# Fitting a minibinder to LIM and SH3 domain protein 1

The surface we set out to cover was an arginine-rich helix near the end of a segment of LIM and SH3 domain protein 1, together with a neighbouring strand. Our starting point was an 89-residue minibinder.

The target sequence: MNPNCARCGKIVYPTEKVNCLDKFWHKACFHCETCKMTLNMKNYKGYEKKPYCNACATRRSLRRTRAKVSA

The starting binder: PEEEPEEEDPEAVRRLADVLGGPEPLQNMVNVFVEVAIDLGLNFREATNDVFRDLNLPAEHKRAFLVKVRRRARVVRKARGLHHQQQQQ

Folding the sequences together gives this model.
């Protein structure tokens, strides 16, 4: 049974499947949540269960740190 | 006589770049880190610790990253004219 893509919800066939963040994705659907940069096994970061590039993940981490300290 | 920034270790920088997917992803991360941390007034050591924890990056690379962001920050602060910044808080 083929899994459904975590982004678009459609079936992912083995030849286009990306297995990251305990989910399956189409290659084109595995991109940064913020800047839409295409990601792969080597350049993605998982943050809050969503994929980000290094730069966007860094920005989110720094902003979260600010909110946490000020509380 | 200004303090001289710590020199980068080229091998350590290369290893850090490999973990991040190459020299370009590393430079992009450094640029964003410095820009945001200066804007928010964050301590670079503490912010590096938090970013590495949140992104699940190996702690052994923290020093190379911290040296790189501190050196970049000197350039950015000079370009912005932020020479009077307080040492800590």
């Amino acid at each position: 049974m083929n899994p459904n893509c975590a982004r678009c919800g459609k079936i992912v066939y083995p030849t286009e499947k990306v297995n990251c963040l305990d989910k399956f994705w189409h290659k084109a659907c595995f991109h940064c949540e913020t800047c839409k940069m295409t990601l792969n096994m080597k350049n993605y970061k998982g943050y809050e269960k969503k994929p980000y590039c290094n730069a966007c993940a860094t920005r989110r981490s720094l902003r979260r740190t600010r909110a946490k300290v000020s509380a | 006589p200004e303090e001289e920034p710590e020199e980068e270790d080229p091998e350590a920088v290369r290893r850090l770049a490999d973990v991040l997917g190459g020299p370009e992803p590393l430079q992009n991360m450094v640029n964003v880190f410095v820009e945001v941390a200066i804007d928010l007034g964050l301590n670079f050591r503490e912010a590096t610790n938090d970013v590495f924890r949140d992104l699940n990056l190996p702690a052994e690379h923290k020093r190379a990253f911290l040296v790189k962001v501190r050196r970049r920050a000197r350039v950015v602060r000079k370009a912005r004219g932020l020479h009077h910044q307080q040492q800590q808080q």

The binder's second and third helices flanked the target's Thr58 and Leu62, while its first reached the target's Asn54. In each round, a script made replacements in the best design so far, the working design. Every structure and binding effect here came from a prediction, with nothing measured at the bench.

## The edges of helices 2 and 3

Once P25N+L55N was introduced in round 1, the binder was predicted to be neither tighter nor weaker. In helix 2, Pro25 had grazed the target's Asn54, whereas Asn25 rested against the target's Asn43. In helix 3, Asn55 kept leucine's contacts with the target's Lys45 and Ala57 and added a hydrogen bond to Ser61. Those gains may have been offset by the binder's Arg53 approaching the target's similarly charged Lys68. The starting design stayed.

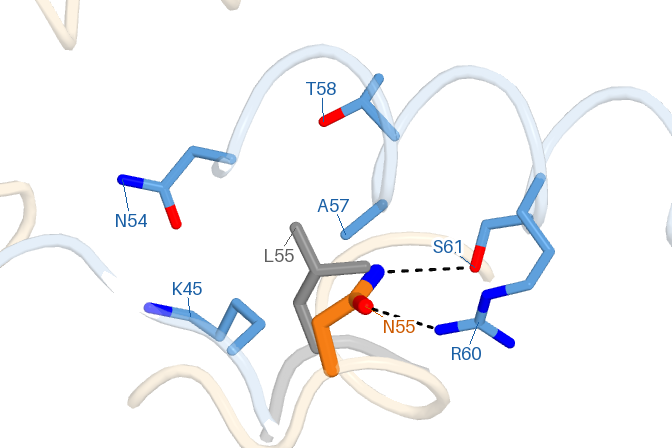
L55N near the target's Lys45, Ala57 and Ser61, with the old side chain gray, the new one orange and target residues blue. Throughout, dashed lines are the polar contacts of just the one model drawn; the text follows the consensus of the predictions, so the two can differ.

In round 2, P25N+E46Q+D50Y strengthened predicted binding and became the working design. In helix 3, Asp50 had hydrogen-bonded to the target's Thr65; Tyr50 instead laid its ring against Ser61 and Thr65. The binder's Asp54 and Leu55 also picked up the target's Tyr47. Asn25 made only glancing contacts, and position 46 had no lasting partner before or after. The broad ring was a plausible contributor, although it was not tested alone.

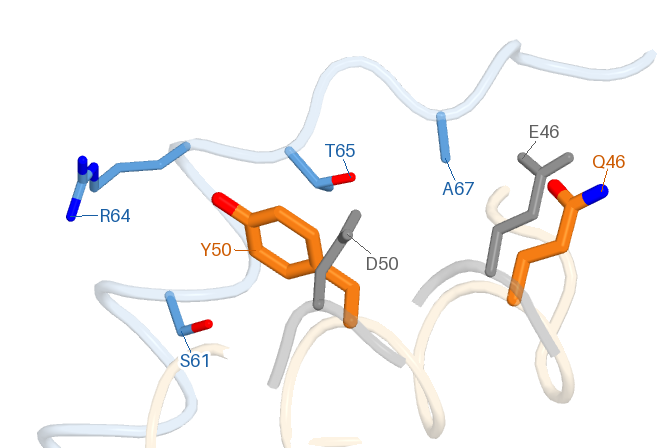
D50Y and E46Q, with the target's Ser61, Arg64 and Thr65.

With A37P+L40F in round 3, the binder was expected to hold far more loosely, and we kept the working design. The binder's Ala37 had brushed the target's Leu62, and Leu40 had brushed Leu62 and Arg63. The variant could not be placed reliably. Proline lacks the backbone hydrogen that a helix needs, so it may have disrupted helix 2.

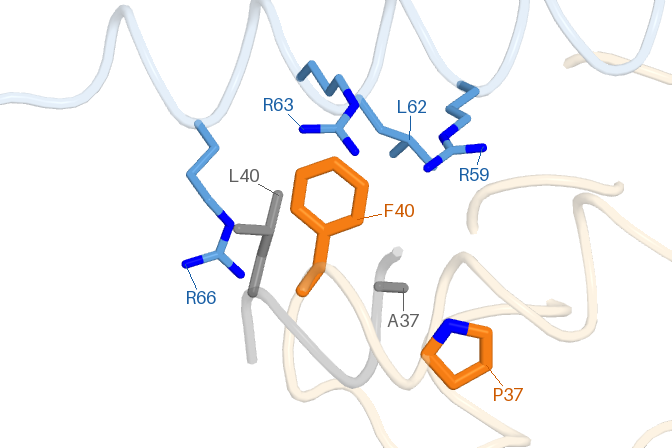
L40F and A37P, with the target's Arg59, Leu62, Arg63 and Arg66.

For predicted binding, L55K+L57F in round 4 was severely detrimental and was dropped. The binder's Leu55 had lain against the target's Tyr47 and Ala57, and Leu57, in the following loop, against Lys45. No dependable complex emerged. A lysine beside the target's Lys45 could have brought charge repulsion.

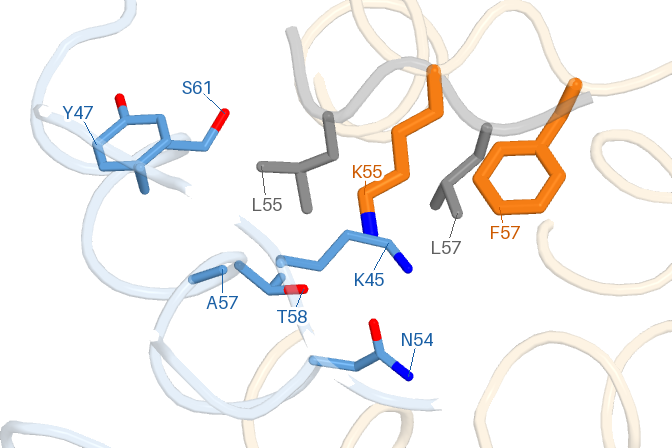
L55K and L57F overlaid on the earlier pose, near the target's Lys45, Tyr47 and Ala57.

When we came to L20N+L40V+L55N in round 5, binding was expected to decrease, so the working design stood. In helix 1, Leu20 had made a backbone hydrogen bond to the target's Asn54; Asn20 had no steady partner. The shorter Val40 lost touch with the target, and Asn55 only skimmed Lys45. The binder's Asp54 also let go of the target's Tyr47, and Leu57 of Lys45. Removing several leucines apparently loosened the edges together.

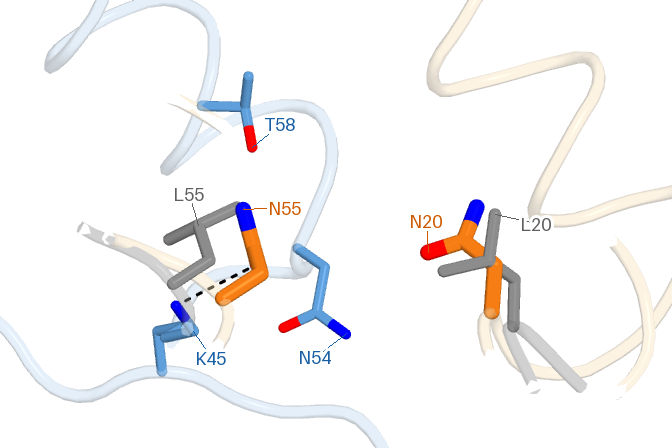
L55N and L20N near the target's Lys45, Asn54 and Thr58, with the old binder overlaid on the new pose.

## Around the target's Thr58 and Leu62

When G21D+A37L+V51W was applied in round 6, modelled binding weakened sharply, and the variant was set aside. The binder's Gly21, in a loop, had just reached the target's Lys42 and Asn43, while Ala37 grazed Leu62 and Val51 sat against Thr58 and Leu62. The new arrangement was uncertain. Every replacement added bulk, and tryptophan in valine's central place seemed especially hard to accommodate.

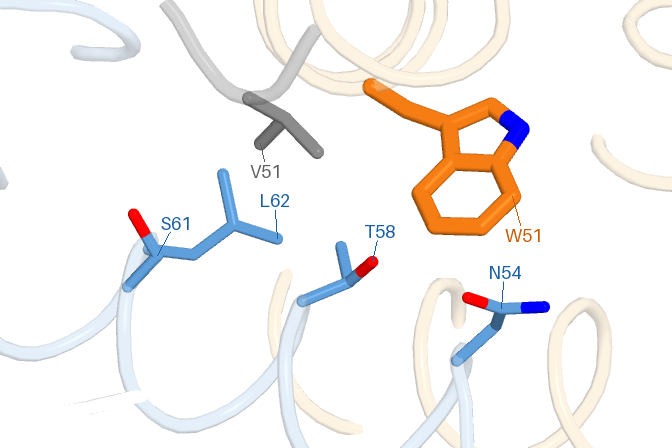
V51W beside the target's Thr58, Ser61 and Leu62.

Once F33L+L40K+L55A went in for round 7, the binder became much weaker in the prediction and was not kept. Phe33, in helix 2, had covered the target's Thr58 and Leu62, and Leu55 had met Tyr47 and Ala57. With no trustworthy placement, we could only infer that smaller side chains gave up packing, or that Lys40 put a positive charge where leucine had bordered the target's Arg63.

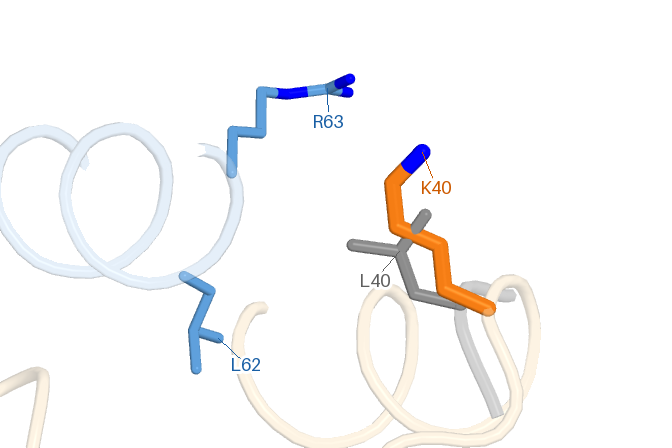
L40K overlaid on the earlier pose, beside the target's Leu62 and Arg63.

In round 8, L20Q+E35Y+D54P greatly weakened predicted binding and went no further. The binder's Leu20 had bonded through its backbone to the target's Asn54, Glu35 had formed a salt bridge with Arg59, and Asp54 had hydrogen-bonded to Tyr47 and Ser61. The model found no convincing fit. Losing both acids against a basic surface could explain that, as could proline in helix 3.

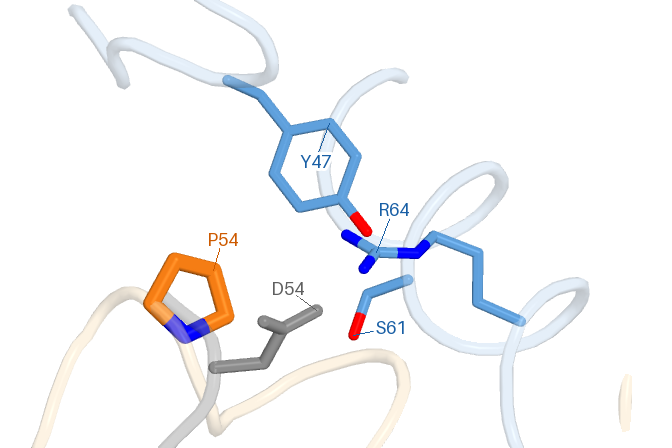
D54P overlaid on the earlier pose, with the target's Tyr47, Ser61 and Arg64.

With L40F+V51P in round 9, the binder was computed to bind far more loosely, leaving the working design in place. Leu40 had lightly met the target's Leu62 and Arg63, and Val51 had nestled against Thr58 and Leu62. Again the complex was unresolved. As in round 3, Phe40 came with a helical proline, so its own effect remained unknown.

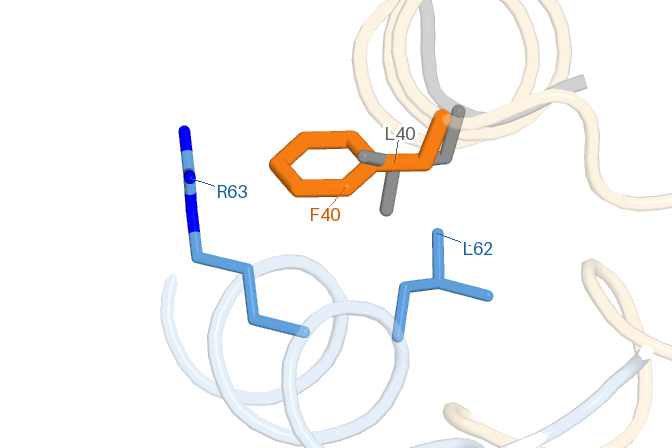
L40F overlaid on the earlier pose, near the target's Leu62 and Arg63.

## Position 55 and the binder's loops

For predicted binding, N28D+L55N in round 10 was beneficial, and we carried both forward. The binder's Asn55 traded leucine's packing on the target's Tyr47 and Ala57 for contact with Lys45 and a hydrogen bond to Ser61, although Asp54 also lost Tyr47. Position 28, in helix 2, grazed the target's Ala55 as before, but its new negative charge may have suited the basic target. Given rounds 1 and 5, the value of Asn55 seemed to depend on its company.

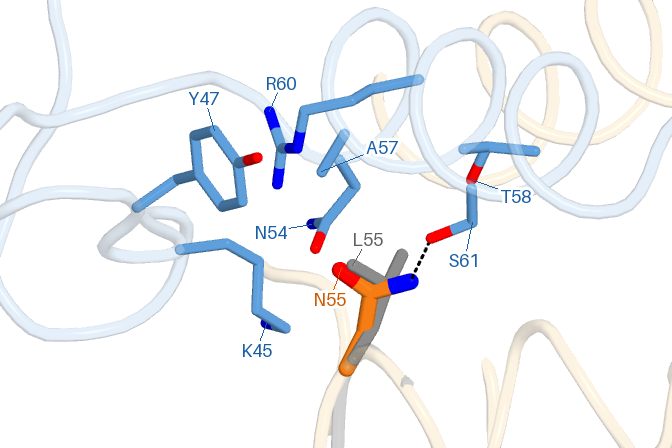
L55N among the target's Lys45, Tyr47, Ala57 and Ser61.

For the F33L+N55H variant in round 11, binding was expected to fall steeply, and we discarded it. The model could not settle on a placement. Leucine offered less surface than Phe33 had spread over the target's Thr58 and Leu62, and histidine may not have reproduced Asn55's fit between Lys45 and Ser61.

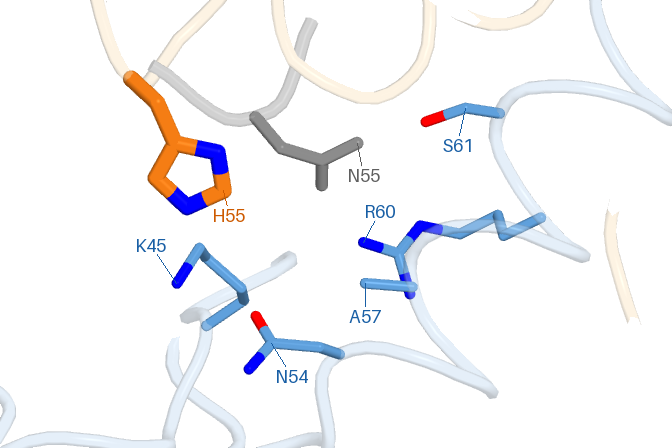
N55H overlaid on the earlier pose, near the target's Lys45 and Ser61.

When L20K+L42A was applied in round 12, the predicted hold on the target weakened drastically, so neither was kept. The binder's Leu20 had both touched and bonded to the target's Asn54, while Leu42, in the loop after helix 2, had leaned on Leu62 and Lys68. No reliable complex remained. Alanine probably could not span that distance, and lysine added positive charge near an already basic partner.

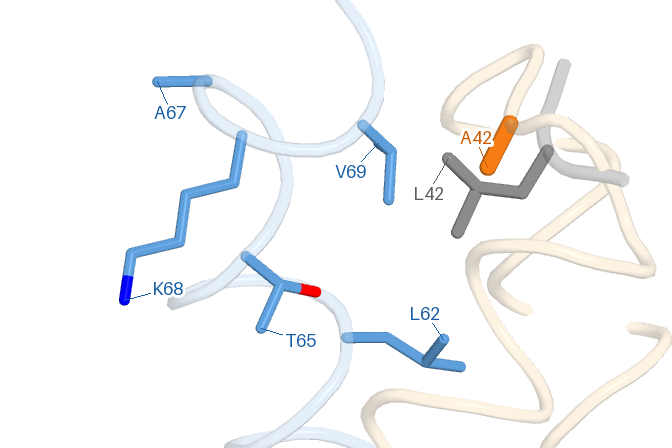
L42A with the target's Leu62, Thr65 and Lys68.

Once V32A+N43S was introduced in round 13, the binder was predicted to be tighter and became the working design. In helix 2, Ala32 kept valine's contacts with the target's Ala55 and Arg59. The binder's Asn43 had no steady partner, whereas Ser43 brushed the target's Ser70 and Ala71. The binder's Leu40 gained packing against Arg63 as Met29 lost Thr58. A smaller residue at 32 may have let the helix settle differently.

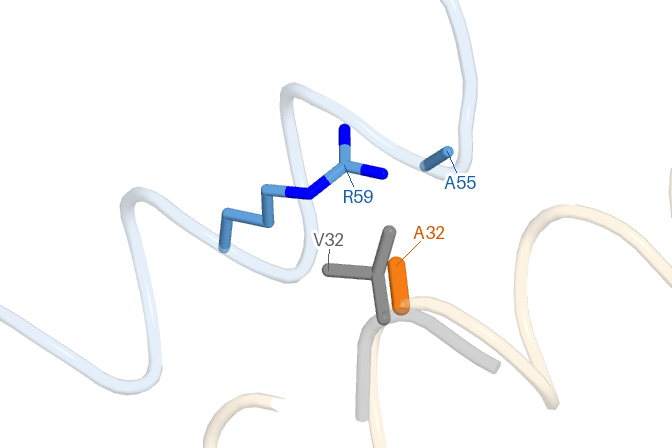
V32A facing the target's Ala55 and Arg59.

In round 14, P1S+L57I strengthened modelled binding, and both were retained. The binder's first residue had no lasting contact in either form, and Ile57 rested against the target's Lys45 just as leucine had. Either hydrophobic side chain could suit lysine's hydrocarbon stem, and the contacts did not explain the gain.

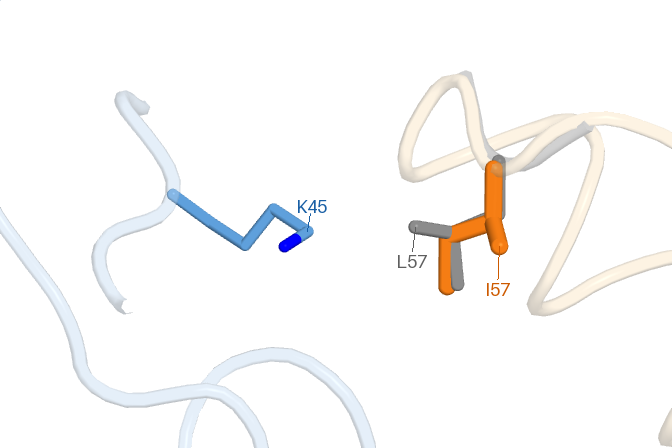
L57I beside the target's Lys45.

## Along the target's helix

With A47K+Y50F in round 15, the binder was expected to bind far more loosely, and the working design stayed. In helix 3, Lys47 pressed against the target's Leu62, which alanine had only grazed, and Phe50 kept tyrosine's contacts with Ser61 and Thr65. Elsewhere, the binder's Met29 gained Thr58 and Glu35 a salt bridge to Arg59, but Asn25 lost its hydrogen bond to the target's Asn43 and Leu40 lost Arg63. A charge against hydrophobic Leu62 was a plausible cause, though the missing hydroxyl could also have mattered.

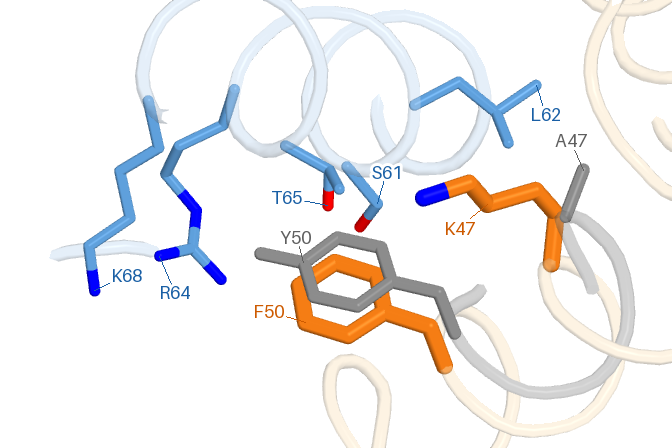
Y50F and A47K, with the target's Ser61, Leu62 and Thr65.

For predicted binding, F33H+D54N in round 16 was highly detrimental and was rejected. The variant's position on the target was uncertain. Histidine put a polar ring where Phe33 had covered the target's Thr58 and Leu62. Asparagine might have preserved Asp54's hydrogen bond to Ser61, but lacked the charge for its salt bridge with Arg64.

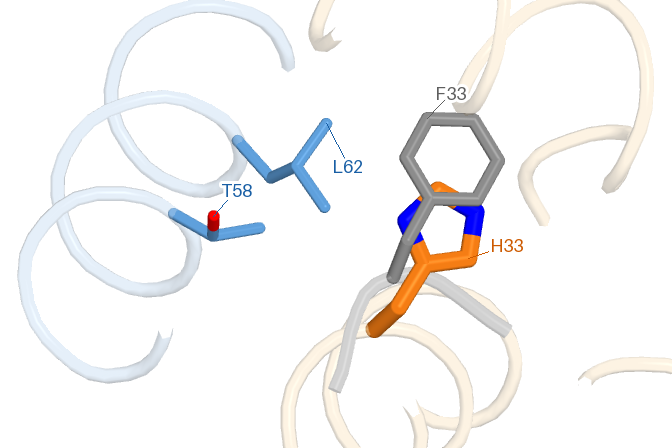
F33H facing the target's Thr58 and Leu62.

With the M29G+A32I variant in round 17, binding was expected to drop far below that of the working design, which we kept. The binder adopted a different pose. Met29 had rested on the target's Asn54, but Gly29 only grazed Leu62, and position 32 moved from Ala55 and Arg59 to Leu62 and Arg66. Losing methionine's packing while enlarging its neighbour may have dislodged helix 2.

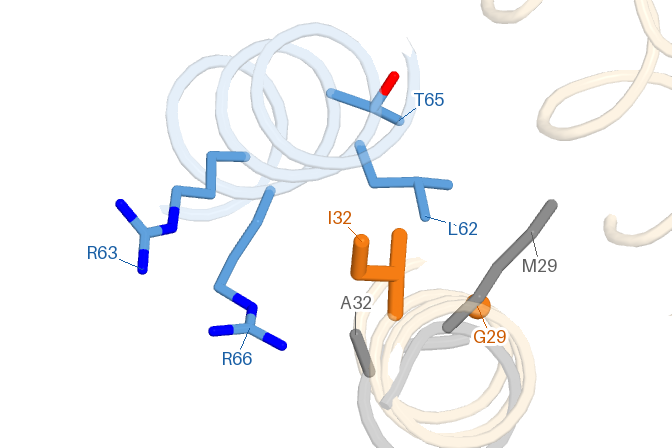
A32I and M29G near the target's Leu62 and Arg66, with the old binder overlaid on the new pose.

When Y50S+I57Y was applied in round 18, predicted binding stayed about level, so the working design remained. Ser50 exchanged the ring's packing on the target's Ser61 and Thr65 for a backbone hydrogen bond to Ser61. Tyr57 kept Lys45 and reached the target's Asn54, hydrogen-bonding to it. The binder's Asn55 switched its bonding from Ser61 to Lys45 and Arg60. Gains at one site may have balanced losses at the other.

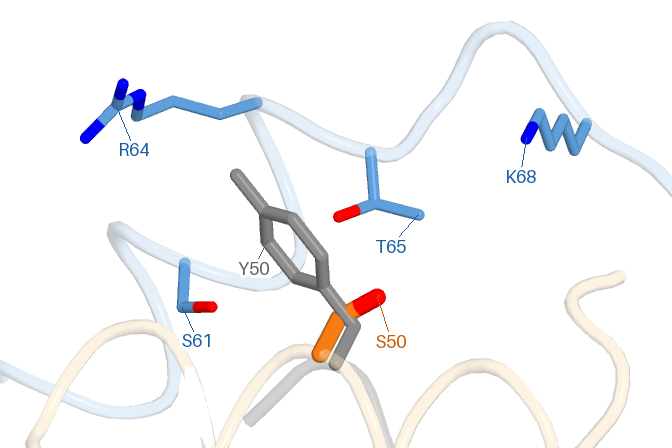
Y50S with the target's Ser61, Arg64 and Thr65.

Once L20M+D28R+F33M was introduced in round 19, the binder became far weaker in the model and was not adopted. The pose shifted: Met20 lost leucine's hold on the target's Asn54, and Met33 kept Leu62 but lost Thr58. Arg28 reversed a charge while still making only glancing contacts, around the target's Met37 and Ala55. New interactions, including a salt bridge from the binder's Asp39 to Arg63, apparently did not compensate as Asn25 left the target's Asn43 and Leu42 left Leu62.

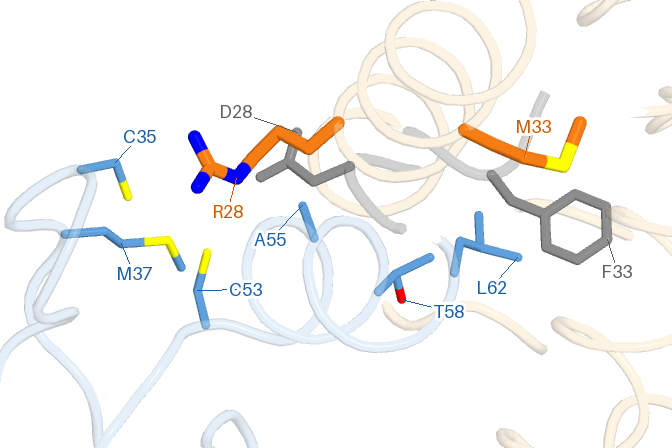
D28R and F33M, with the target's Met37, Ala55, Thr58 and Leu62.

## The whole interface

The best design came from round 14 and carried P1S+P25N+N28D+V32A+N43S+E46Q+D50Y+L55N+L57I. It was predicted to bind far better than the start, with a confidently modelled interface.

Its sequence: SEEEPEEEDPEAVRRLADVLGGPENLQDMVNAFVEVAIDLGLSFRQATNYVFRDNNIPAEHKRAFLVKVRRRARVVRKARGLHHQQQQQ

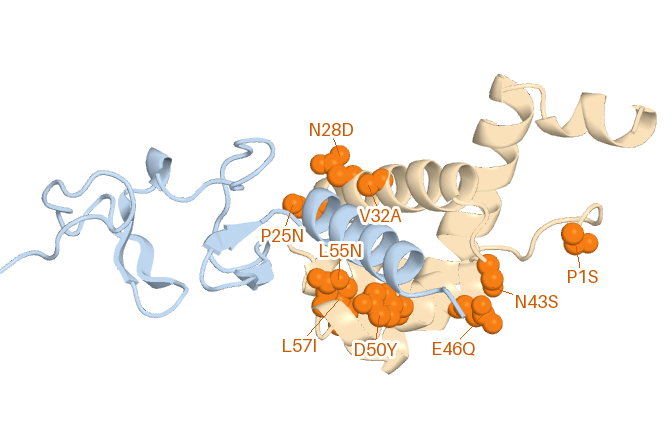
The final complex, with the target pale blue, the binder pale orange and side chains changed from the start as orange spheres.

Because replacements always came in groups, the lessons about single positions remained inferences. The predictions favored a hydrophobic centre, with the binder's Phe33 and Val51 on the target's Thr58 and Leu62, supported by Val36 and Leu42. They also favored Leu20 and Met29 at the target's Asn54, a small residue at 32 facing Ala55 and Arg59, and Leu40 against Arg63 and Arg66.

Around that centre, they favored polar partners: the binder's Asn25 for the target's Asn43, acidic Asp54 for Ser61 and Arg64, and Asn55 for Ser61. Tyr50 suited the target's Ser61 and Thr65, and Ile57 suited Lys45, although serine and tyrosine together served about as well.

The things to avoid, as far as the predictions went, were prolines within the contacting helices, extra bulk at 51, replacing Phe33 or Leu20, stripping the side chains at 29 or 42, removing interface acids, and bringing new lysines or arginines to this positively charged surface.